# Shaping a nanobody against ThiS

A phenylalanine at the end of a helix was the landmark of this site, an aromatic ring flanked in sequence by an asparagine and an aspartate. It belonged to the target, the thiamine biosynthesis protein ThiS from Actinobacteria bacterium RBG_13_35_12. The binder was a 123-residue nanobody, numbered sequentially here rather than by an antibody scheme. Nothing was measured in a lab: every structure and outcome came from computer prediction.

Target sequence: MLRIDLKFAGYFRKFIKEEKEYIKISLENPSTVRDILTNFDIDFRKIKVKPIIIVNGHVYSLDYVVKDGDEVILMNMMSGG

Starting nanobody: QVQLQESGGGLVQAGGSLRVSCAASGRTSGLKVTAWFRQAPGKEREFLAAMFRLGLMVYGDSVRGRFTISRDYAKNSVDLQLDGLRPEDTAVYYCAASLDVLNFMRPENLDYWGQGTQVTVSS

Folding the sequences together gives this model.
Amino acid sequence: MLRIDLKFAGYFRKFIKEEKEYIKISLENPSTVRDILTNFDIDFRKIKVKPIIIVNGHVYSLDYVVKDGDEVILMNMMSGG
Amino acid sequence: QVQLQESGGGLVQAGGSLRVSCAASGRTSGLKVTAWFRQAPGKEREFLAAMFRLGLMVYGDSVRGRFTISRDYAKNSVDLQLDGLRPEDTAVYYCAASLDVLNFMRPENLDYWGQGTQVTVSS
Repeated sequence: MLRIDLKFAGYFRKFIKEEKEYIKISLENPSTVRDILTNFDIDFRKIKVKPIIIVNGHVYSLDYVVKDGDEVILMNMMSGG
Repeated sequence: QVQLQESGGGLVQAGGSLRVSCAASGRTSGLKVTAWFRQAPGKEREFLAAMFRLGLMVYGDSVRGRFTISRDYAKNSVDLQLDGLRPEDTAVYYCAASLDVLNFMRPENLDYWGQGTQVTVSS
């Protein structure tokens, strides 16, 4: 059982507007951030902004495989940077 | 139409455990999330946990690892295991479900509701 904290920030707050800063998520199997986000009906083909995945303060891609205890933030990349 | 039926409530001593179950019937193929809430007398419904169709589980802060959501494929139910029960956990426990995952932690956004099952925890 993997337990992670997930936060939607910036543009991505439109997909879930909860009072809490982090959502406590549990998973039975190893999963990428992409796999987790599929549960929330996020269609990356339709999103105009580029996602940034921050795990424990470090930048990763959607293909990062989460580990137990990870704090994951999904936010948008600044264009042109 | 979707009908939700809770079961498994009852009276238990402090420190004890109960398992509550939510069985769904009717046109269930479109459901994306099933969630458990509770409501103590005079309080608003409080989010406890949710099970997504694809297997993601989400927990509210108030239960702090004492409650575990799971899916029983044999019974086609979403269950909530209540461990370490305290008198302040006394409430009606409600199952809810929705065709939409948006804002699923807010009671007003869930499409279907069961009638609830009473859990009473004595000292």

That phenylalanine was target Phe40. At the start, the binder's CDR2 loop lay against it and along the target strand from Ile23 to Leu27. CDR3 reached Phe40 too, as well as target Phe15 to Glu18. Binder Lys32 in CDR1 formed a salt bridge with target Asp41, and framework Asp61 paired with target Lys20 and Lys24. Each mutant was built on the running best and compared with it.

## F104T

Predicted binding of the target deteriorated sharply after F104T. In CDR3, binder Phe104 had rested against target Ile16, whereas threonine made no lasting contact. A short, partly polar side chain probably could not replace the ring's hydrophobic surface. The starting design remained the running best.

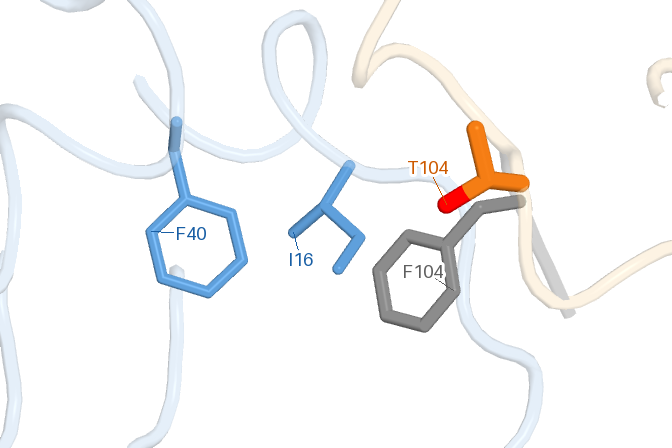
F104T near target Ile16 and Phe40, with the old side chain gray, the new one orange and target residues blue. Dashes in these pictures mark polar contacts in a single prediction; the text follows the consensus of the predictions, so the two can differ.

## F52H and Y59L

Together, F52H and Y59L made for a far worse predicted binder and were dropped. In CDR2, Phe52 had leaned on target Asn39 and Phe40, while Tyr59 had touched target Ser26 and hydrogen-bonded to Lys24, backbone to backbone. The mutant could not be placed reliably on the target. Histidine's polarity or the loss of the tyrosine ring may have mattered, but the effects could not be separated.

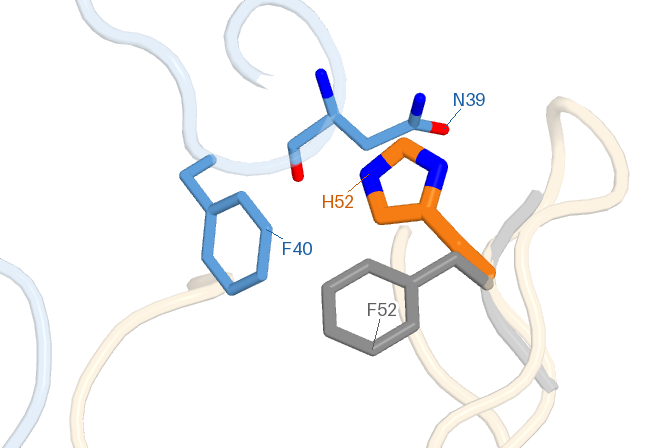
F52H beside target Asn39 and Phe40.

## F104L

The F104L mutant's predicted affinity sank below the running best. Leucine also failed to hold the contact with target Ile16, although it cost less than threonine. This suggested that hydrophobicity helped but the ring's reach was needed too, and Phe104 stayed.

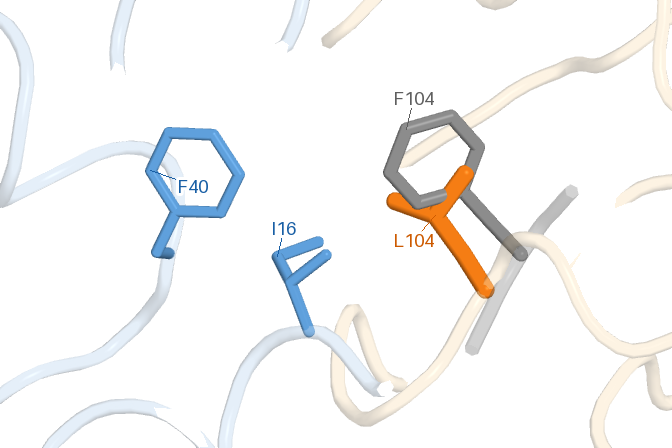
F104L near target Ile16 and Phe40.

## F104Q

F104Q greatly weakened predicted affinity and was rejected. With glutamine replacing the ring that had met target Ile16, no dependable binding arrangement emerged. Glutamine has length but ends in a polar amide, so the replacements together pointed to a need for a large nonpolar side chain.

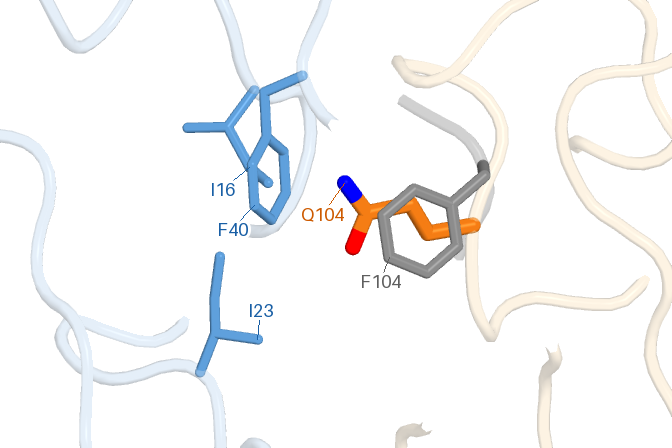
F104Q with target Ile16, Ile23 and Phe40.

## L54K and R106P

Modelled binding deteriorated after L54K with R106P, and neither was kept. CDR2's Leu54 had nestled against target Thr38 and Asn39, which lysine only grazed. In CDR3, both arginine and proline at 106 merely brushed target Lys17 and Glu18. Binder Asp61 gained contact with target Lys24. The looser fit at 54 was a plausible cause, though proline could also have strained its loop.

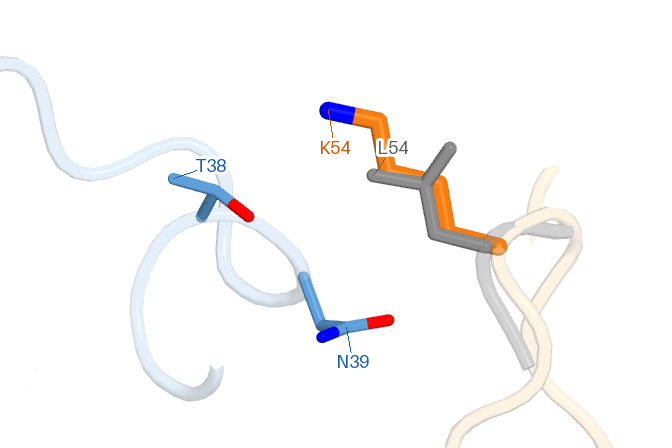
L54K beside target Thr38 and Asn39.

## G55N

G55N made for a better predicted binder and became the running best. The CDR2 glycine had only skimmed target Ser26 and Asn39, and asparagine only skimmed Ser26, while binder Met57 lost contact with target Leu27. These contacts did not explain the gain. Asparagine tolerates many of the turn conformations that glycine adopts, so it may have steadied the loop.

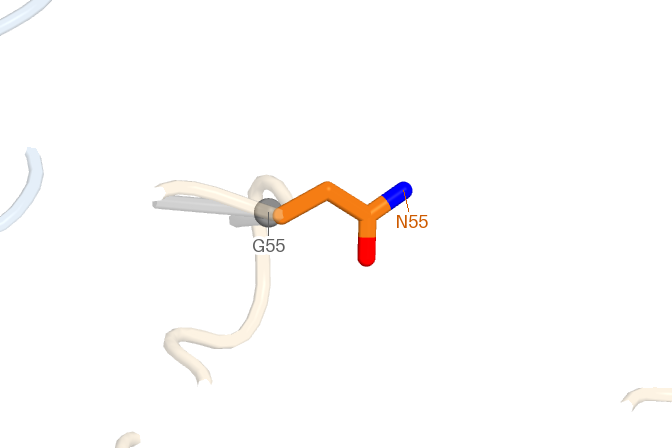
G55N, with no target residue close enough to be drawn.

## V101L

The V101L mutant's expected affinity fell far below the running best, so valine stayed. In CDR3, Val101 had fitted against target Phe40 and Asp41, but leucine kept only Phe40. Binder Asn103 also lost its backbone hydrogen bond with target Phe15. Binder Asp100 was no longer close to the like-charged target Asp41, yet that relief did not compensate. The longer side chain probably nudged the loop out of place.

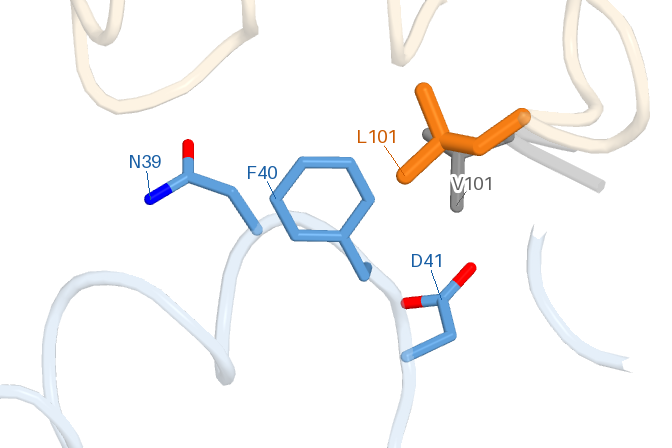
V101L with target Asn39, Phe40 and Asp41.

## N103T

N103T weakened predicted affinity and was set aside. CDR3's Asn103 had shared a backbone hydrogen bond with target Phe15 and had also bonded to the backbone of target Lys17. Threonine still touched Lys17 but made neither bond.

Contacts shifted elsewhere too. Binder Leu102 gained a backbone bond with target Lys17, while binder Phe104 lost target Phe40 and binder Asp61 lost its salt bridge to target Lys24. Asparagine's amide seemed to help position the loop.

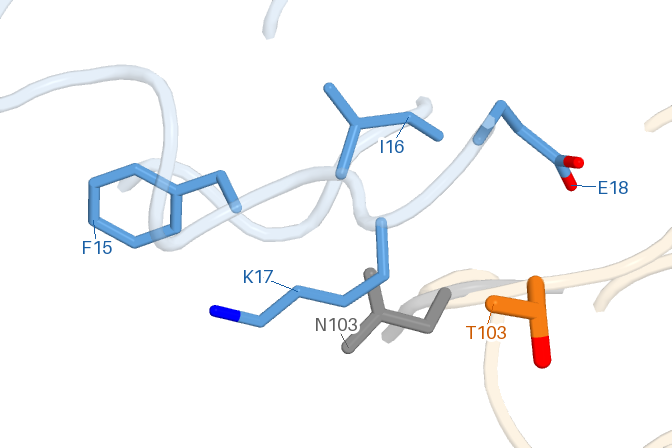
N103T alongside target Phe15, Ile16, Lys17 and Glu18.

## M57F

Predicted binding remained comparable after M57F, and the running best stood. CDR2's Met57 had touched target Met1 and Ser26 and formed a backbone hydrogen bond with Ser26. Phenylalanine gave up Met1 but preserved both interactions with Ser26, which apparently sufficed.

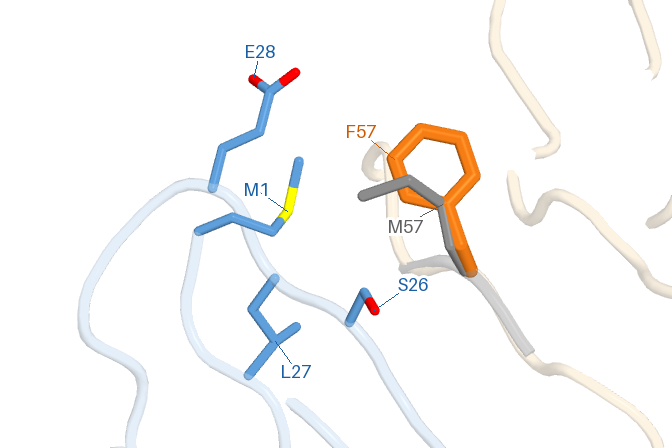
M57F with target Met1, Ser26, Leu27 and Glu28.

## R106K

R106K made for an essentially unchanged binder in the prediction and was not adopted. Arginine had brushed target Lys17, and lysine brushed Lys17 and Glu19, while binder Met57 regained target Leu27. Exchanging one long, positive side chain for another at the rim would be expected to matter little.

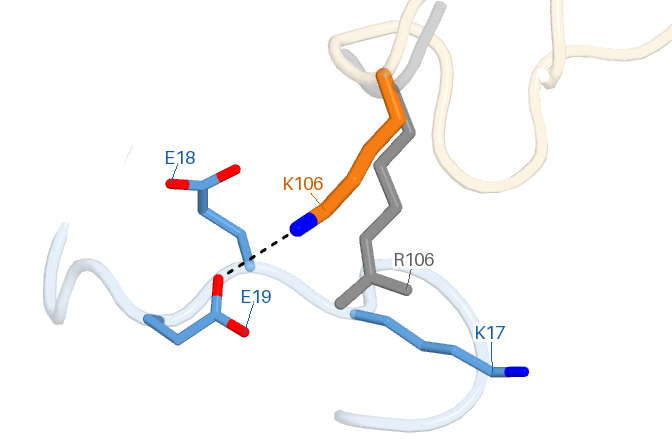
R106K near target Lys17, Glu18 and Glu19.

## F52I and M57Y

With F52I and M57Y, predicted affinity stayed about level with the running best, which was retained. Isoleucine at 52 kept target Asn39 but lost Phe40. Tyrosine at 57 kept target Met1 and the backbone bond with Ser26, and added a hydrogen bond to target Glu28. Nearby, binder Arg53 bonded to the backbone of target Asn39 and formed a salt bridge with Asp41, while binder Leu56 lost target Ile36. Polar gains may have offset hydrophobic losses.

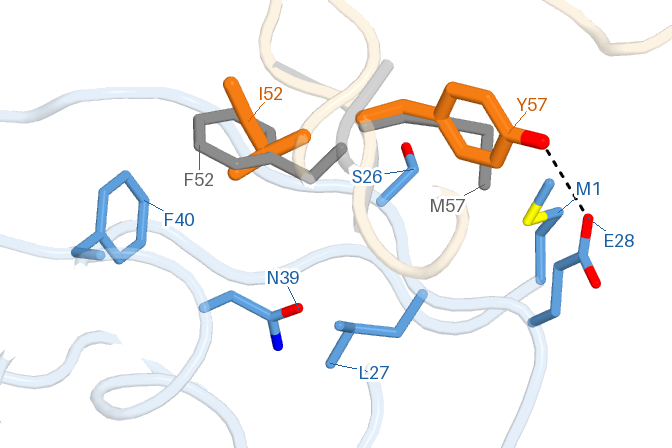
F52I and M57Y with target Met1, Ser26, Glu28, Asn39 and Phe40.

## F52L and L102R

F52L with L102R improved predicted affinity, and both joined Asn55 in the running best. Leucine at 52 preserved phenylalanine's contacts with target Asn39 and Phe40. In CDR3, arginine lay against target Phe15 as Leu102 had, and its long chain and positive tip can both suit an aromatic ring.

Binder Leu54 gained target Thr38, and binder Asp100 no longer sat close to target Asp41. Closer packing and less repulsion may have helped, but neither change could be credited alone.

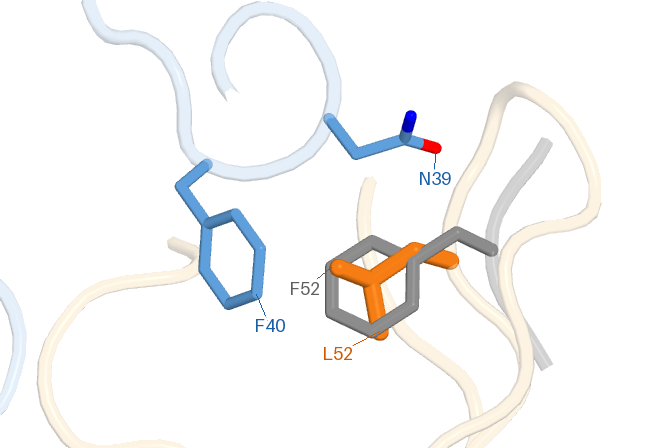
F52L beside target Asn39 and Phe40.

## V58E and R106H

Computed binding deteriorated severely after V58E with R106H, and both were discarded. CDR2's Val58 had contacted target Ile23, whereas Arg106 had hardly reached target Lys17 and Glu18. The mutant had no reliable position on the target. Putting a charge against a hydrophobic strand residue was the likelier problem, though it was not tested alone.

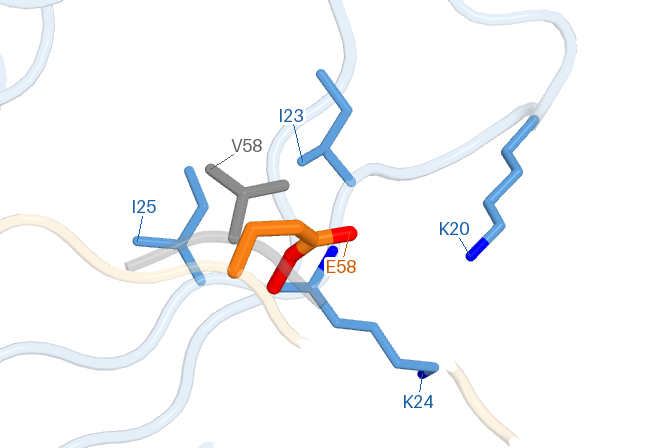
V58E with target Lys20, Ile23, Lys24 and Ile25.

## L56V

L56V made for a better modelled binder and entered the running best. CDR2's Leu56 had sat among target Ile25, Leu27, Ile36, Asn39 and Phe40. Valine gave up Phe40 but kept the rest, and the backbones of binder Val56 and Asn55 now hydrogen-bonded to target Asn39. The smaller side chain probably let the loop settle closer, so that a little lost packing bought polar contacts.

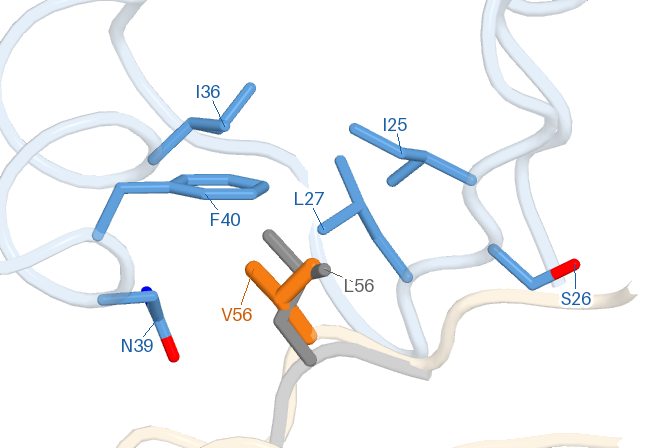
L56V among target Ile25, Leu27, Ile36, Asn39 and Phe40.

## L54F and R106W

With L54F and R106W, predicted affinity sank far below the running best, and neither was carried forward. Leu54 had fitted against target Thr38 and Asn39, with a backbone hydrogen bond to Asn39, but phenylalanine scarcely met either. Tryptophan at 106 made fuller contact with target Lys17 than arginine had.

CDR2's contacts rearranged: binder Arg53 bonded to target Asn39, Asn55 switched from Asn39 to target Glu28, and Val56 lost target Ile25 and Ile36. The ring at 54 may have unseated the loop, although tryptophan's share was unknown.

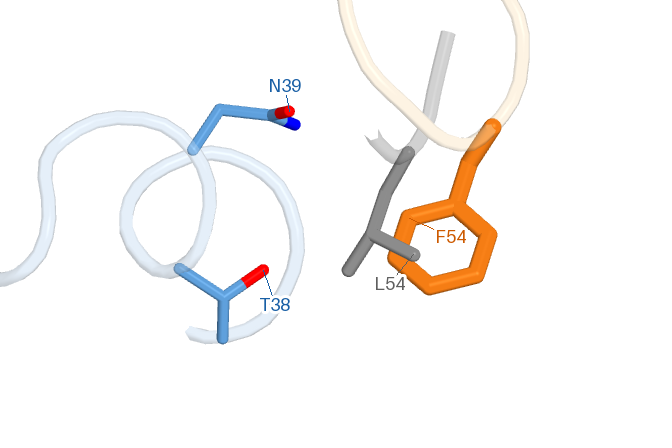
L54F beside target Thr38 and Asn39.

## M57V

M57V weakened expected affinity, so methionine stayed. Valine kept the backbone bond with target Ser26 but lost methionine's packing against target Met1, Ser26 and Leu27. Binder Asn55 also lost its bond to target Asn39, and Val56 lost target Ile36. Since phenylalanine had been tolerated, as had tyrosine alongside F52I, valine was probably too short.

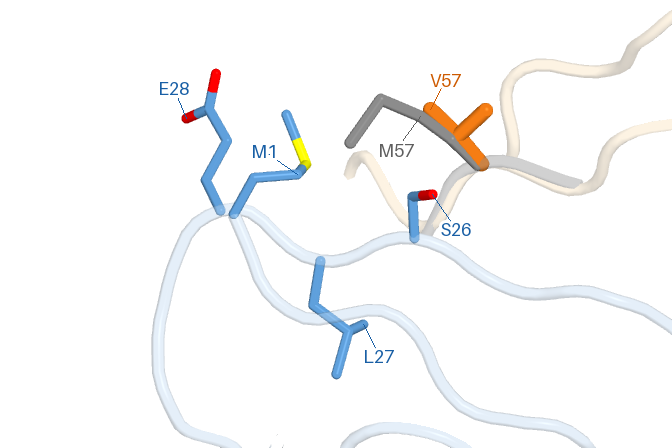
M57V with target Met1, Ser26, Leu27 and Glu28.

## N103M

Predicted binding deteriorated greatly after N103M, which was rejected. Methionine lay against target Lys17 but lost asparagine's hydrogen bonds to the backbones of target Phe15 and Lys17. Binder Val58 gained target Ile23, while Asn55 lost its bond to target Asn39. As with threonine, simple contact seemed a poor substitute for well-placed hydrogen bonds.

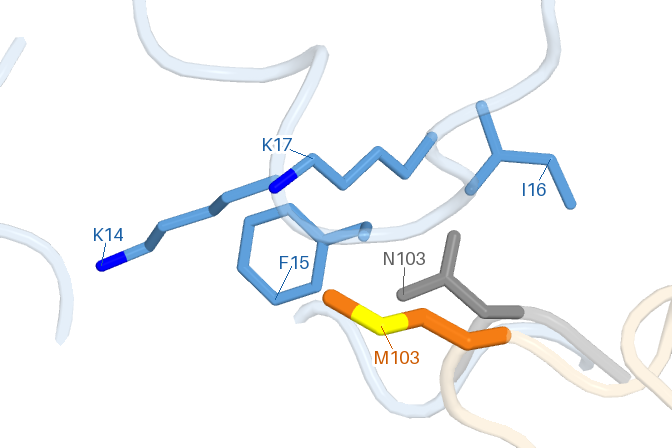
N103M alongside target Lys14, Phe15, Ile16 and Lys17.

## V56I

V56I made for a worse predicted binder, and valine was retained. Although larger, isoleucine kept only target Leu27 and Asn39, losing Ile25 and Ile36. The backbone bonds from binder positions 55 and 56 to target Asn39 vanished, and neighboring packing loosened, though binder Val58 gained target Ile23. Leucine and isoleucine had both fared worse than valine, suggesting that extra bulk held the loop away.

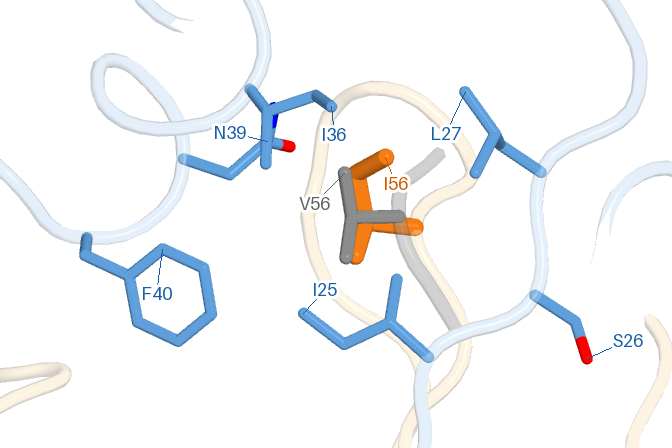
V56I among target Ile25, Leu27, Ile36, Asn39 and Phe40.

## V58Y and V101N

With V58Y and V101N, computed affinity fell far below the running best, and both were dropped. Val58 had by then only grazed target Lys24 and Ile25, while Val101 had rested on target Phe40 and Asp41. No trustworthy complex was obtained. Tyrosine may have crowded the strand, or asparagine may have been too polar beside Phe40, and the pair could not distinguish these explanations.

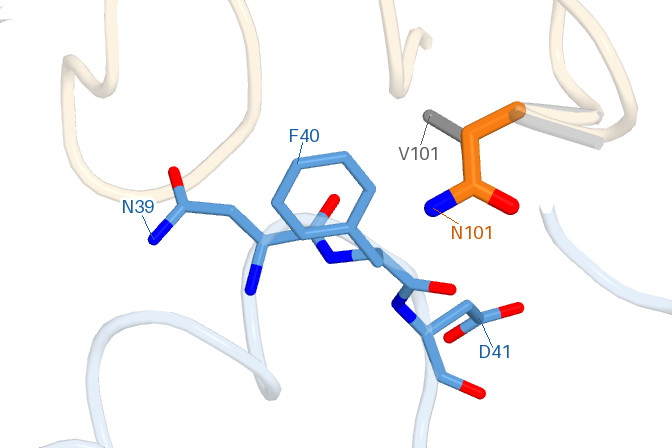
V101N laid onto the earlier design's pose, with target Asn39, Phe40 and Asp41.

## What ThiS wanted from a binder

The best design overall carried F52L, G55N, L56V and L102R. It was predicted to bind far better than the start, with a confidently modelled interface.

Final nanobody: QVQLQESGGGLVQAGGSLRVSCAASGRTSGLKVTAWFRQAPGKEREFLAAMLRLNVMVYGDSVRGRFTISRDYAKNSVDLQLDGLRPEDTAVYYCAASLDVRNFMRPENLDYWGQGTQVTVSS

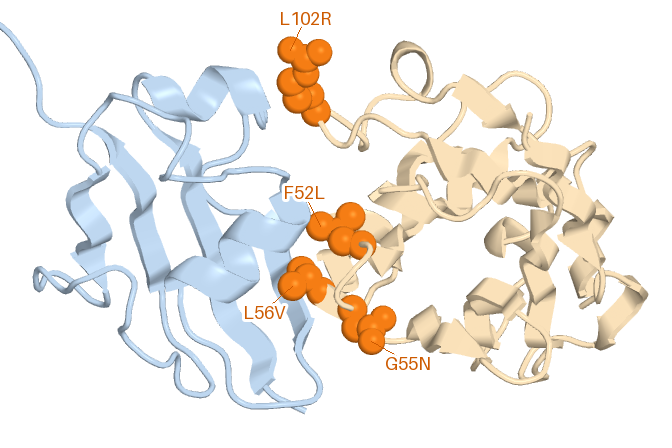
The final complex, with the target pale blue, the binder pale orange and side chains that differ from the start as orange spheres.

In CDR2, the predictions favored compact hydrophobic side chains around the end of the target helix: leucine at binder positions 52 and 54, and valine at 56 against target Ile25, Leu27 and Ile36. With asparagine at 55, this loop offered its backbone to target Asn39. Binder Met57 and Tyr59 paired with the target strand at Ser26 and Lys24, and position 57 preferred a long or aromatic side chain.

In CDR3, they favored a small valine at 101 against target Phe40 and Asp41, asparagine at 103 for the target backbone at Phe15 and Lys17, and phenylalanine at 104 against target Ile16 and Phe40. Arginine at 102 suited target Phe15, though it was tested only with F52L. Salt bridges from binder Lys32 to target Asp41 and from binder Asp61 to target Lys20 persisted but were never probed.

The predictions argued against extra bulk at 56 or 101, a short side chain at 57, replacing Asn103, and anything smaller or more polar at 104. Charged or aromatic residues at 54 and 58 also looked unfavorable, though that evidence came only from paired changes.